A tryptophan on one of the target's helices marked one end of the binding site, its broad ring offering a surface for a binder to cover. The target was a DUF6630 domain-containing protein, and the binder was an 83-residue helical minibinder.

Target sequence: MNSDWAALLDLLLAPLSDEDGWQVRRAFVQALETLLLDSGSLPYAPEQLRWARADALMAALTAHAEDQAIPAWWLVLQVDWKAADEVEWQAQLIAKTQGLTKPYEWQANPGDGVPEGLAAFAAWLEPQGFCYRPWLRDEDAYAGFVVPHALAEAVEVVALRVGLDG

Starting binder sequence: SPEEVGRFFAHRLALMQAYMAGDLGRAEAVRQEMLALGDPEGQAETEEFAAKFRRVDVEDADVLIDFTEHGLRKYLEIYAREQ

Predicted complex (target, then binder):
């Protein structure tokens, strides 16, 4: 029962130190509490429950600290479909979180959008043994994760089980 | 600190389990322990939090409890390795 959420976080948190991993897990518990308990909630519709859990996880997987120097971690990409200019900085933060030292820069062509930016990021990741996979939620945004190639299928399977499917 | 992380998960797990069991006395005891250790979450009123927790669907309560328990288990695993 708990194993699917636990397995998902164990896979996504693999690049983090134990200390940073505890902070993500704590942040997830706190975000989920906030979304589920503090709303003064009526029972959620099934789709809203999936979204609330997904929102809690996404918040915990990206640094959003209010006193906020540099983000401490960035484990997933989430970009509005119109916001191609946000792909590069998120990719740079993800690469840093994964411990990749090769600089990432996107040489966008005129008219390139988010799909072109994601394809460029995926191509940049491939020779380094990493992949980008979409984490689709059927919204007006692109979301996805970056893991070593060996873990990608496992993450996709577990994400589907907890309702973070495409 | 590692001890603070362990207490975070252990106290929340105990609170949530007490709320699921309807044991407000146990929940209050956990809250008082949190206050004694300076944890600001110990200031939450037991009856108010219990009422909010009962409004959460059982499936969501189970997810929250299960994830909190996993956090504690990971903490204990690492602490044991470092001993």
């Amino acid at each position: 029962m708990n194993s699917d959420w636990a397995a998902l976080l164990d896979l996504l948190l693999a690049p983090l130190s134990d200390e940073d991993g505890w902070q993500v897990r704590r942040a997830f518990v706190q975000a989920l509490e906030t979304l589920l308990l503090d709303s003064g909630s009526l029972p959620y519709a099934p789709e809203q429950l999936r979204w609330a859990r997904a929102d809690a996880l996404m918040a915990a997987l990206t640094a959003h600290a209010e006193d906020q120097a540099i983000p401490a971690w960035w484990l997933v990409l989430q970009v509005d479909w119109k916001a191609a200019d946000e792909v590069e900085w998120q990719a740079q933060l993800i690469a840093k979180t994964q411990g990749l030292t090769k600089p990432y820069e996107w040489q966008a062509n005129p008219g390139d959008g988010v799909p072109e930016g994601l394809a460029a990021f995926a191509a940049w990741l491939e020779p380094q043994g990493f992949c980008y996979r979409p984490w689709l939620r059927d919204e007006d945004a692109y979301a996805g994760f970056v893991v070593p190639h060996a873990l990608a299928e496992a993450v996709e399977v577990v994400a589907l089980r907890v309702g973070l499917d495409g | 600190s590692p001890e603070e992380v362990g207490r975070f998960f252990a106290h929340r797990l105990a609170l949530m389990q007490a709320y699921m069991a309807g044991d407000l006395g146990r929940a209050e005891a956990v809250r008082q322990e949190m206050l004694a250790l300076g944890d600001p979450e110990g200031q939450a009123e037991t009856e108010e939090f219990a009422a909010k927790f009962r409004r959460v669907d059982v499936e969501d309560a189970d997810v929250l409890i299960d994830f909190t328990e996993h956090g504690l288990r990971k903490y204990l695993e690492i602490y044991a390795r470092e001993q």

All structures and outcomes were computed rather than measured, with each effect judged by comparing predicted interfaces. In the starting model, the binder's first and fourth helices met that tryptophan, Trp22, while its third helix and the following loop reached the target's Leu37.

## Trial 1: Positions 56 and 64

The first variant had leucine in place of Val56 and phenylalanine in place of Leu64. The loop valine had touched the target's Leu36 and Leu37, and the helix 4 leucine its Leu32 and Glu33.

These changes were predicted to leave the binder less able to bind, so the starting design stayed. No reliable pose emerged. Crowding by larger side chains was plausible, but neither change could be singled out.

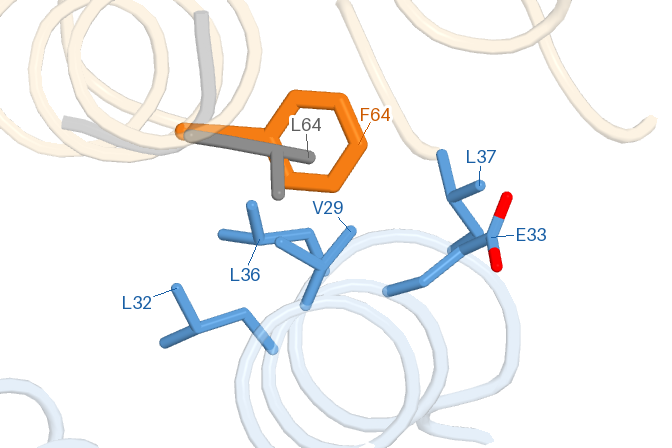
Phenylalanine (new, orange) in place of Leu64 (old, gray), with target residues including Leu32, Glu33 and Leu36 in blue. Here and below, any dashes link polar atoms that lie close in one sampled model; the text counts only contacts that most of the models share.

## Trial 2: Positions 16 and 59

Next came arginine in place of Met16, on helix 1, and tryptophan in place of Glu59, on helix 4. The methionine had rested against the target's Glu33, while the glutamate only grazed its Arg53.

This binder was expected to bind less avidly than the start and was set aside. Its placement was uncertain, leaving no contacts to explain the loss.

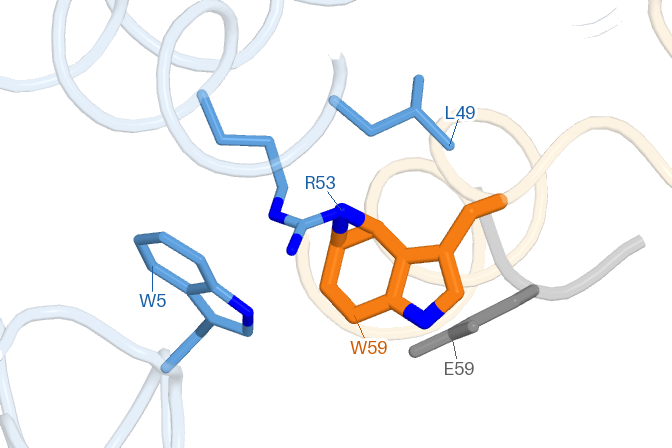
Tryptophan in place of Glu59, with the target's Trp5, Leu49 and Arg53.

## Trial 3: Position 8

This trial put proline in place of Phe8, whose ring lay against the target's Arg26, Val29 and Gln30.

Predicted binding was worse than that of the start, and the pose was unresolved. Proline lacks a backbone amide hydrogen, so it may have disturbed helix 1 as well as removing the ring.

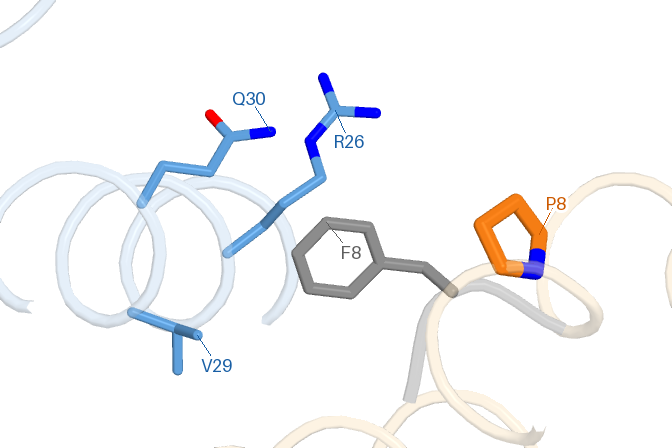
Proline in place of Phe8, with the target's Arg26, Val29 and Gln30.

## Trial 4: Positions 8 and 60

Tyrosine in place of Phe8 was paired with leucine in place of Asp60. On helix 4, the aspartate had touched the target's Leu36 and Leu49 and formed a salt bridge with its Arg53.

The computed affinity roughly equalled that of the start, which was retained. Tyrosine kept the target's Arg26 and Val29 but lost Gln30, while leucine met its Leu35, Leu36 and Leu49. New nonpolar contact may have offset the missing salt bridge.

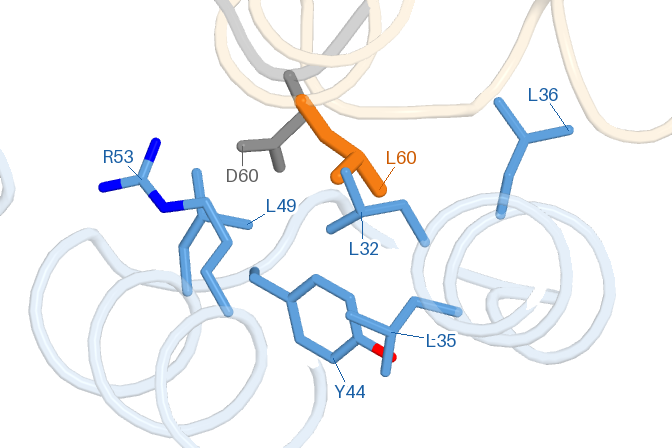
Leucine in place of Asp60, with the target's Leu35, Leu36, Leu49 and Arg53.

## Trial 5: Position 9

Helix 1 received glutamate in place of Phe9, which had leaned on the target's Arg25.

The variant was predicted to be less able to bind than the start and had no dependable pose. Although glutamate can pair with arginine, the charge apparently could not replace a broad nonpolar ring.

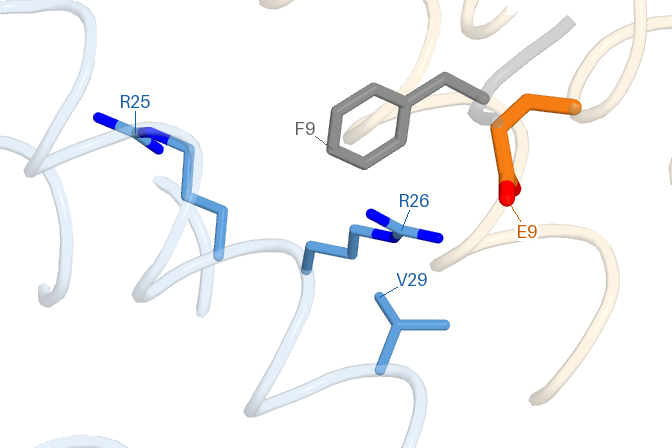
Glutamate in place of Phe9, with the target's Arg25, Arg26 and Val29.

## Trial 6: Position 67

Helix 4 received leucine in place of Phe67, which had sat among the target's Leu9, Arg25, Phe28 and Val29.

This binder was expected to bind far more avidly than the start and became the best design so far. Leucine touched the target's Trp5, Ala6 and Phe28. Elsewhere, binder Pro2 reached target Trp22, and binder Asp66 hydrogen-bonded to the backbone of target Ser3. The smaller nonpolar side chain may have let the helix settle differently.

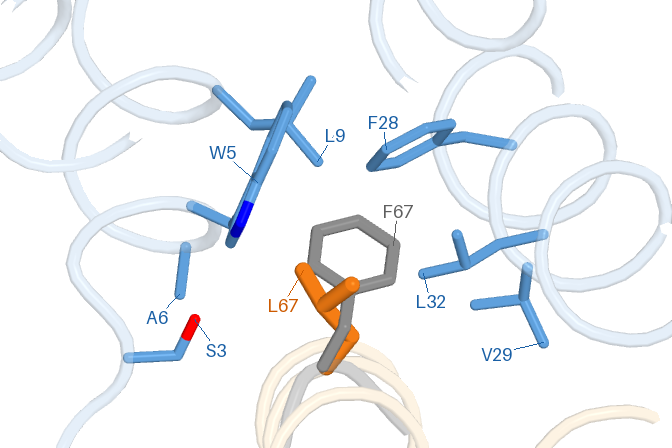
Leucine in place of Phe67, with the target's Trp5, Ala6, Leu9 and Phe28.

## Trial 7: Position 9

With Leu67 carried forward, this trial put arginine in place of Phe9, which now touched the target's Arg25 and Arg26.

Modelled binding was worse than that of the best design so far. Arginine formed a salt bridge with target Glu33, but binder Phe8 lost contact with target Arg26 and Val29. Both charges had now fared poorly here, suggesting that the ring's packing mattered more.

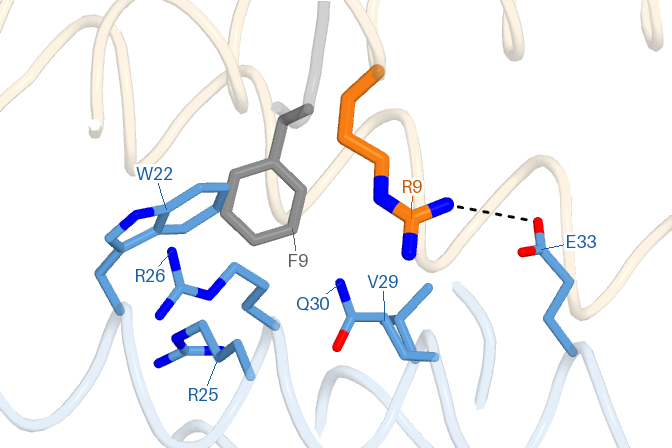
Arginine in place of Phe9, with the target's Arg25, Arg26, Val29 and Glu33.

## Trial 8: Positions 8 and 64

Aspartate in place of Phe8 accompanied tyrosine in place of Leu64. The phenylalanine had covered the target's Arg26, Val29 and Gln30, and the leucine its Leu32, Glu33 and Leu36.

Predicted affinity trailed far behind that of the best design so far. Aspartate made no lasting contact, whereas tyrosine kept the leucine's partners and hydrogen-bonded to target Glu33. Losing the ring at position 8 was a plausible cause, though the changes were not separated.

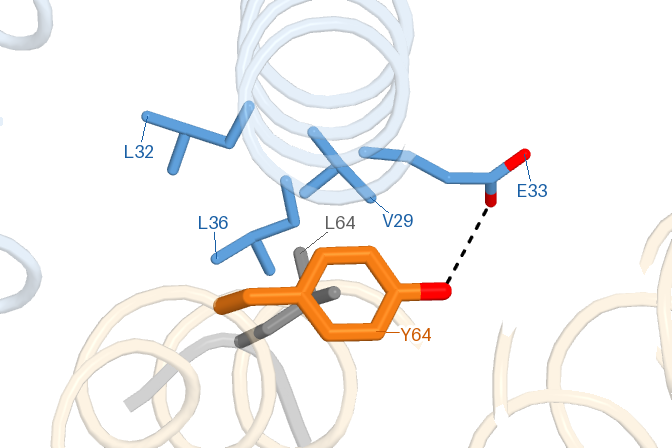
Tyrosine in place of Leu64, with the target's Val29, Leu32, Glu33 and Leu36.

## Trial 9: Position 53

On helix 3, isoleucine went in place of Phe53, a neighbour of the target's Leu37.

The binder was predicted to be about as able to bind as before, and the change was not kept. Isoleucine had no consistent partner, while binder Arg12 gained packing against target Glu33. This ring seemed dispensable, perhaps because other contacts adjusted.

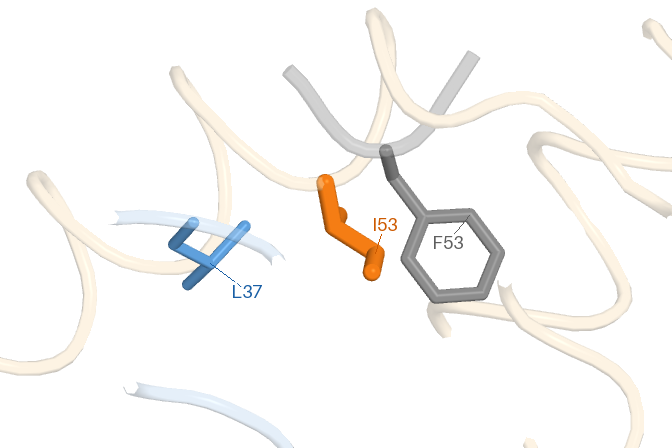
Isoleucine in place of Phe53, with the target's Leu37.

## Trial 10: Position 75

On helix 4, isoleucine went in place of Tyr75, which had rested on the target's Trp22.

This variant was expected to bind about as avidly as the best design so far, which stayed. Isoleucine still touched the tryptophan, suggesting that nonpolar contact sufficed without an aromatic ring.

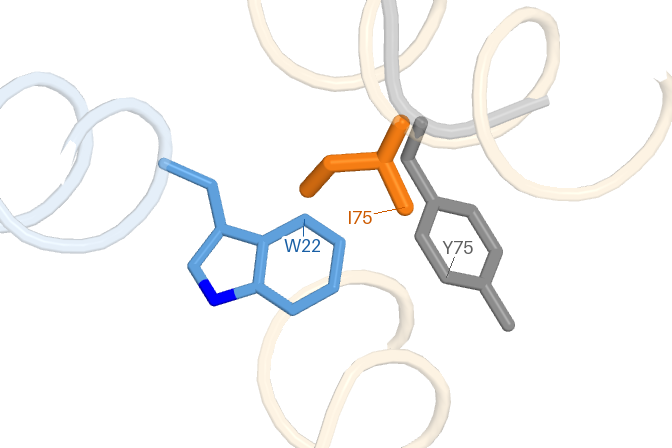
Isoleucine in place of Tyr75, with the target's Trp22.

## Trial 11: Position 56

The binder's loop received alanine in place of Val56, which had nestled against the target's Leu36 and Leu37.

Computed binding was worse than that of the best design so far. Alanine held no stable contact, probably because it was too short to reach those leucines.

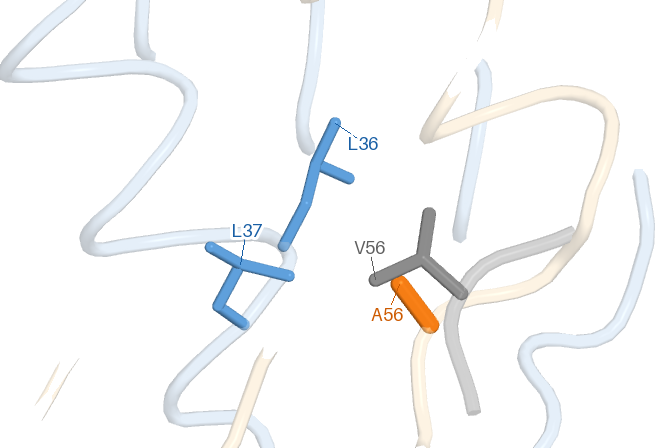
Alanine in place of Val56, with the target's Leu36 and Leu37.

## Trial 12: Position 66

This trial put leucine in place of Asp66, a helix 4 residue that touched the target's Asn2 and hydrogen-bonded to its Ser3 backbone.

Predicted affinity about matched that of the best design so far, and aspartate stayed. Leucine touched only the asparagine, so the hydrogen bond apparently added little.

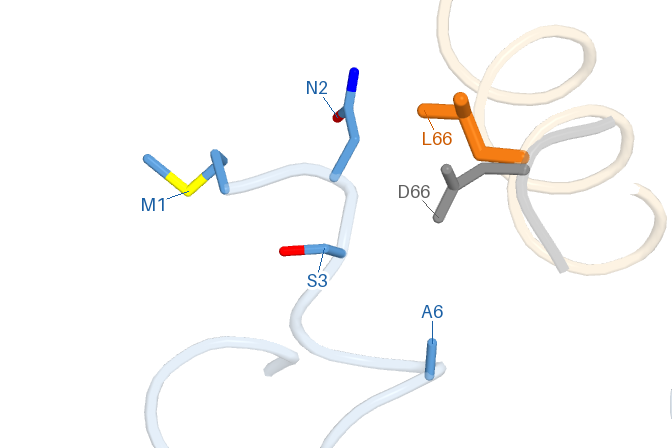
Leucine in place of Asp66, with the target's Asn2, Ser3 and Ala6.

## Trial 13: Positions 5 and 67

Serine went in place of both Val5 and Leu67. The helix 1 valine had touched the target's Trp22, and the leucine its Trp5, Ala6 and Phe28.

The pair was predicted to leave the binder far less able to bind. Ser5 still met target Trp22, but Ser67 only brushed the target. An underfilled hydrophobic patch was a likely explanation, although neither serine was tested alone.

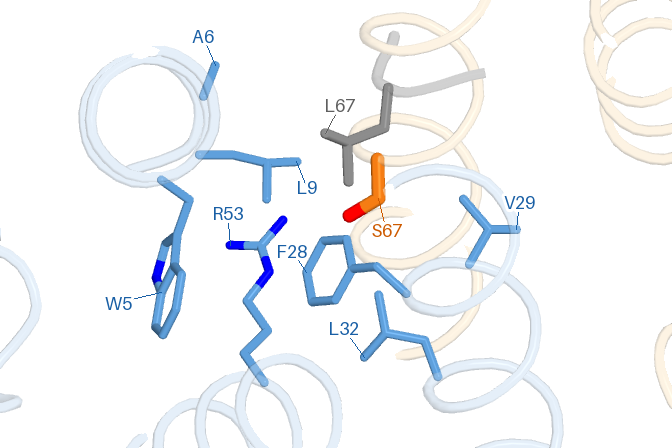
Serine in place of Leu67, with the target's Trp5, Ala6, Phe28 and Leu32.

## Trial 14: Position 52

Helix 3 received leucine in place of Lys52, which in this design only skimmed the target's Leu37.

The variant was expected to bind less avidly than the best design so far. Leucine reached the target's Glu33, Leu36 and Leu37, but binder Val56 lost its hold on those leucines. The new contact may have displaced a more useful one.

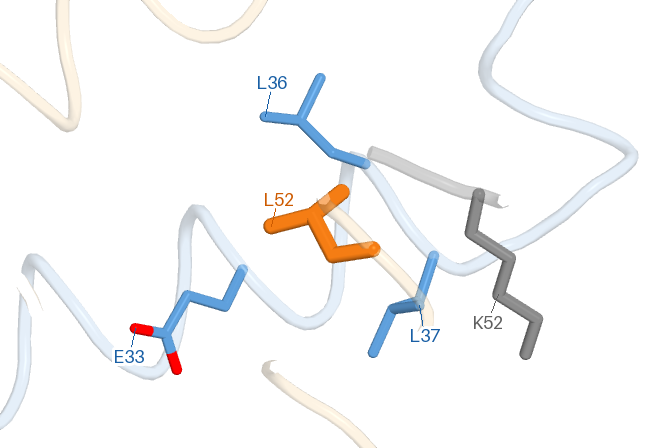
Leucine in place of Lys52, with the target's Glu33, Leu36 and Leu37.

## Trial 15: Positions 5 and 64

Asparagine in place of Val5 came with glycine in place of Leu64. The valine had met the target's Trp22, and the leucine its Leu32, Glu33 and Leu36.

Predicted binding was far worse than that of the best design so far, with no trustworthy pose. Both changes removed nonpolar surface, and glycine may also have loosened helix 4.

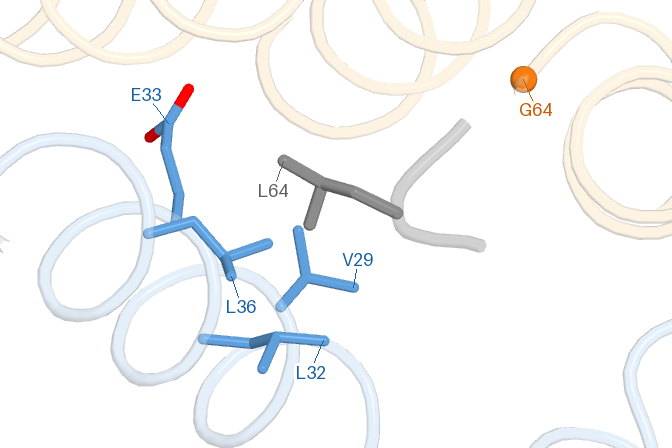
Glycine in place of Leu64, laid onto the earlier design's pose, with the target's Leu32, Glu33 and Leu36.

## Trial 16: Positions 64 and 74

Helix 4 received proline in place of Leu64 and aspartate in place of Lys74. The leucine had lain against the target's Leu32, Glu33 and Leu36, and the lysine near its similarly charged Arg25.

Computed affinity fell far short of that of the best design so far. The binder could not be placed reliably. Proline may have distorted the helix, masking any benefit from reversing the charge.

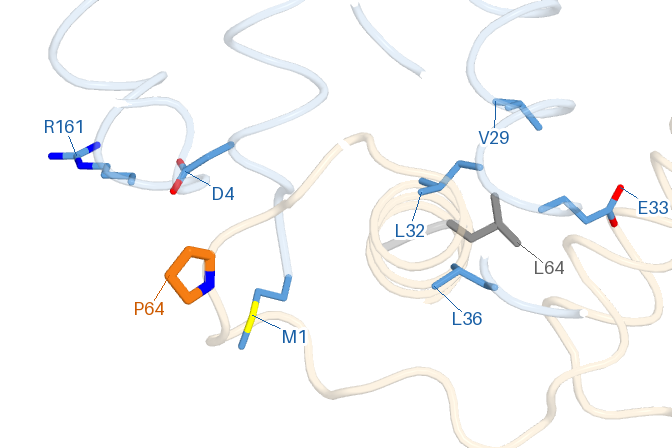
Proline in place of Leu64, laid onto the earlier design's pose, with the target's Val29, Leu32, Glu33 and Leu36.

## Trial 17: Position 70

This trial put methionine in place of His70, on helix 4, which touched the target's Ala6 and hydrogen-bonded to its Asp10.

The change was predicted to leave the binder far less able to bind. Methionine met the target's Ala6 and Arg25, but contacts made by helix 1 also shifted. The lost hydrogen bond may have helped align the whole interface.

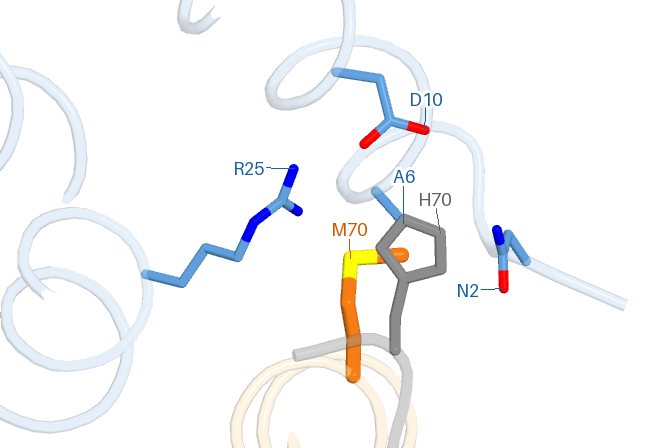
Methionine in place of His70, with the target's Ala6, Asp10 and Arg25.

## Trial 18: Positions 60 and 67

Lysine in place of Asp60 was combined with phenylalanine in place of Leu67. The aspartate had touched the target's Leu36 and paired with its Arg53, while the leucine met its Trp5, Ala6 and Phe28.

This binder was expected to bind far more avidly than the best design so far, and both changes were kept. Lysine lay along the target's Leu36 and Tyr44, hydrogen-bonding to its Ser39 and the backbone of its Gly40 and Leu42. Phenylalanine met the target's Asn2, Trp5, Ala6, Phe28, Leu32 and Arg53. Binder Arg55 also gained a backbone hydrogen bond with target Ser41. Lysine's long chain and terminal amine probably helped secure this target loop.

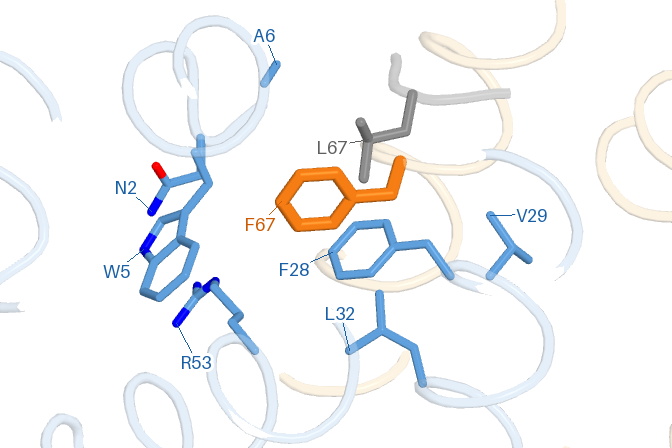
Phenylalanine in place of Leu67, with the target's Trp5, Ala6, Phe28, Leu32 and Arg53.

## What the predictions favored

The design from trial 18 ranked best overall: SPEEVGRFFAHRLALMQAYMAGDLGRAEAVRQEMLALGDPEGQAETEEFAAKFRRVDVEKADVLIDFTEHGLRKYLEIYAREQ

With Phe67 restored, it differed from the start only by lysine in place of Asp60, so that change accounted for its far better predicted binding relative to the start. Leu67 was never tested alongside Lys60.

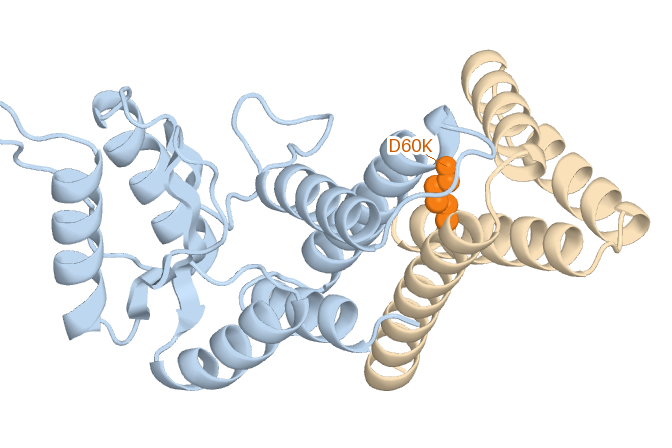
The final complex, with the target pale blue, the binder pale orange and lysine in place of Asp60 as orange spheres.

The predictions favored a nonpolar binder face supported by well-placed hydrogen bonds. On helix 4, that meant lysine at 60 reaching the target's Ser39 loop, histidine at 70 facing its Asp10, and leucine or phenylalanine at 67 against its Phe28. Binder Leu64 was also worth keeping, although it was only ever changed alongside another residue. Elsewhere, they favored phenylalanines at 8 and 9 over the target's helix around Arg26, and valine at 56 beside its Leu37.

Binder positions 53, 66 and 75 tolerated the nonpolar replacements tried. The changes to avoid were charges at 9, alanine at 56, leucine at 52, methionine at 70 and, probably, serine at 67 or any proline or glycine that interrupted a contacting helix.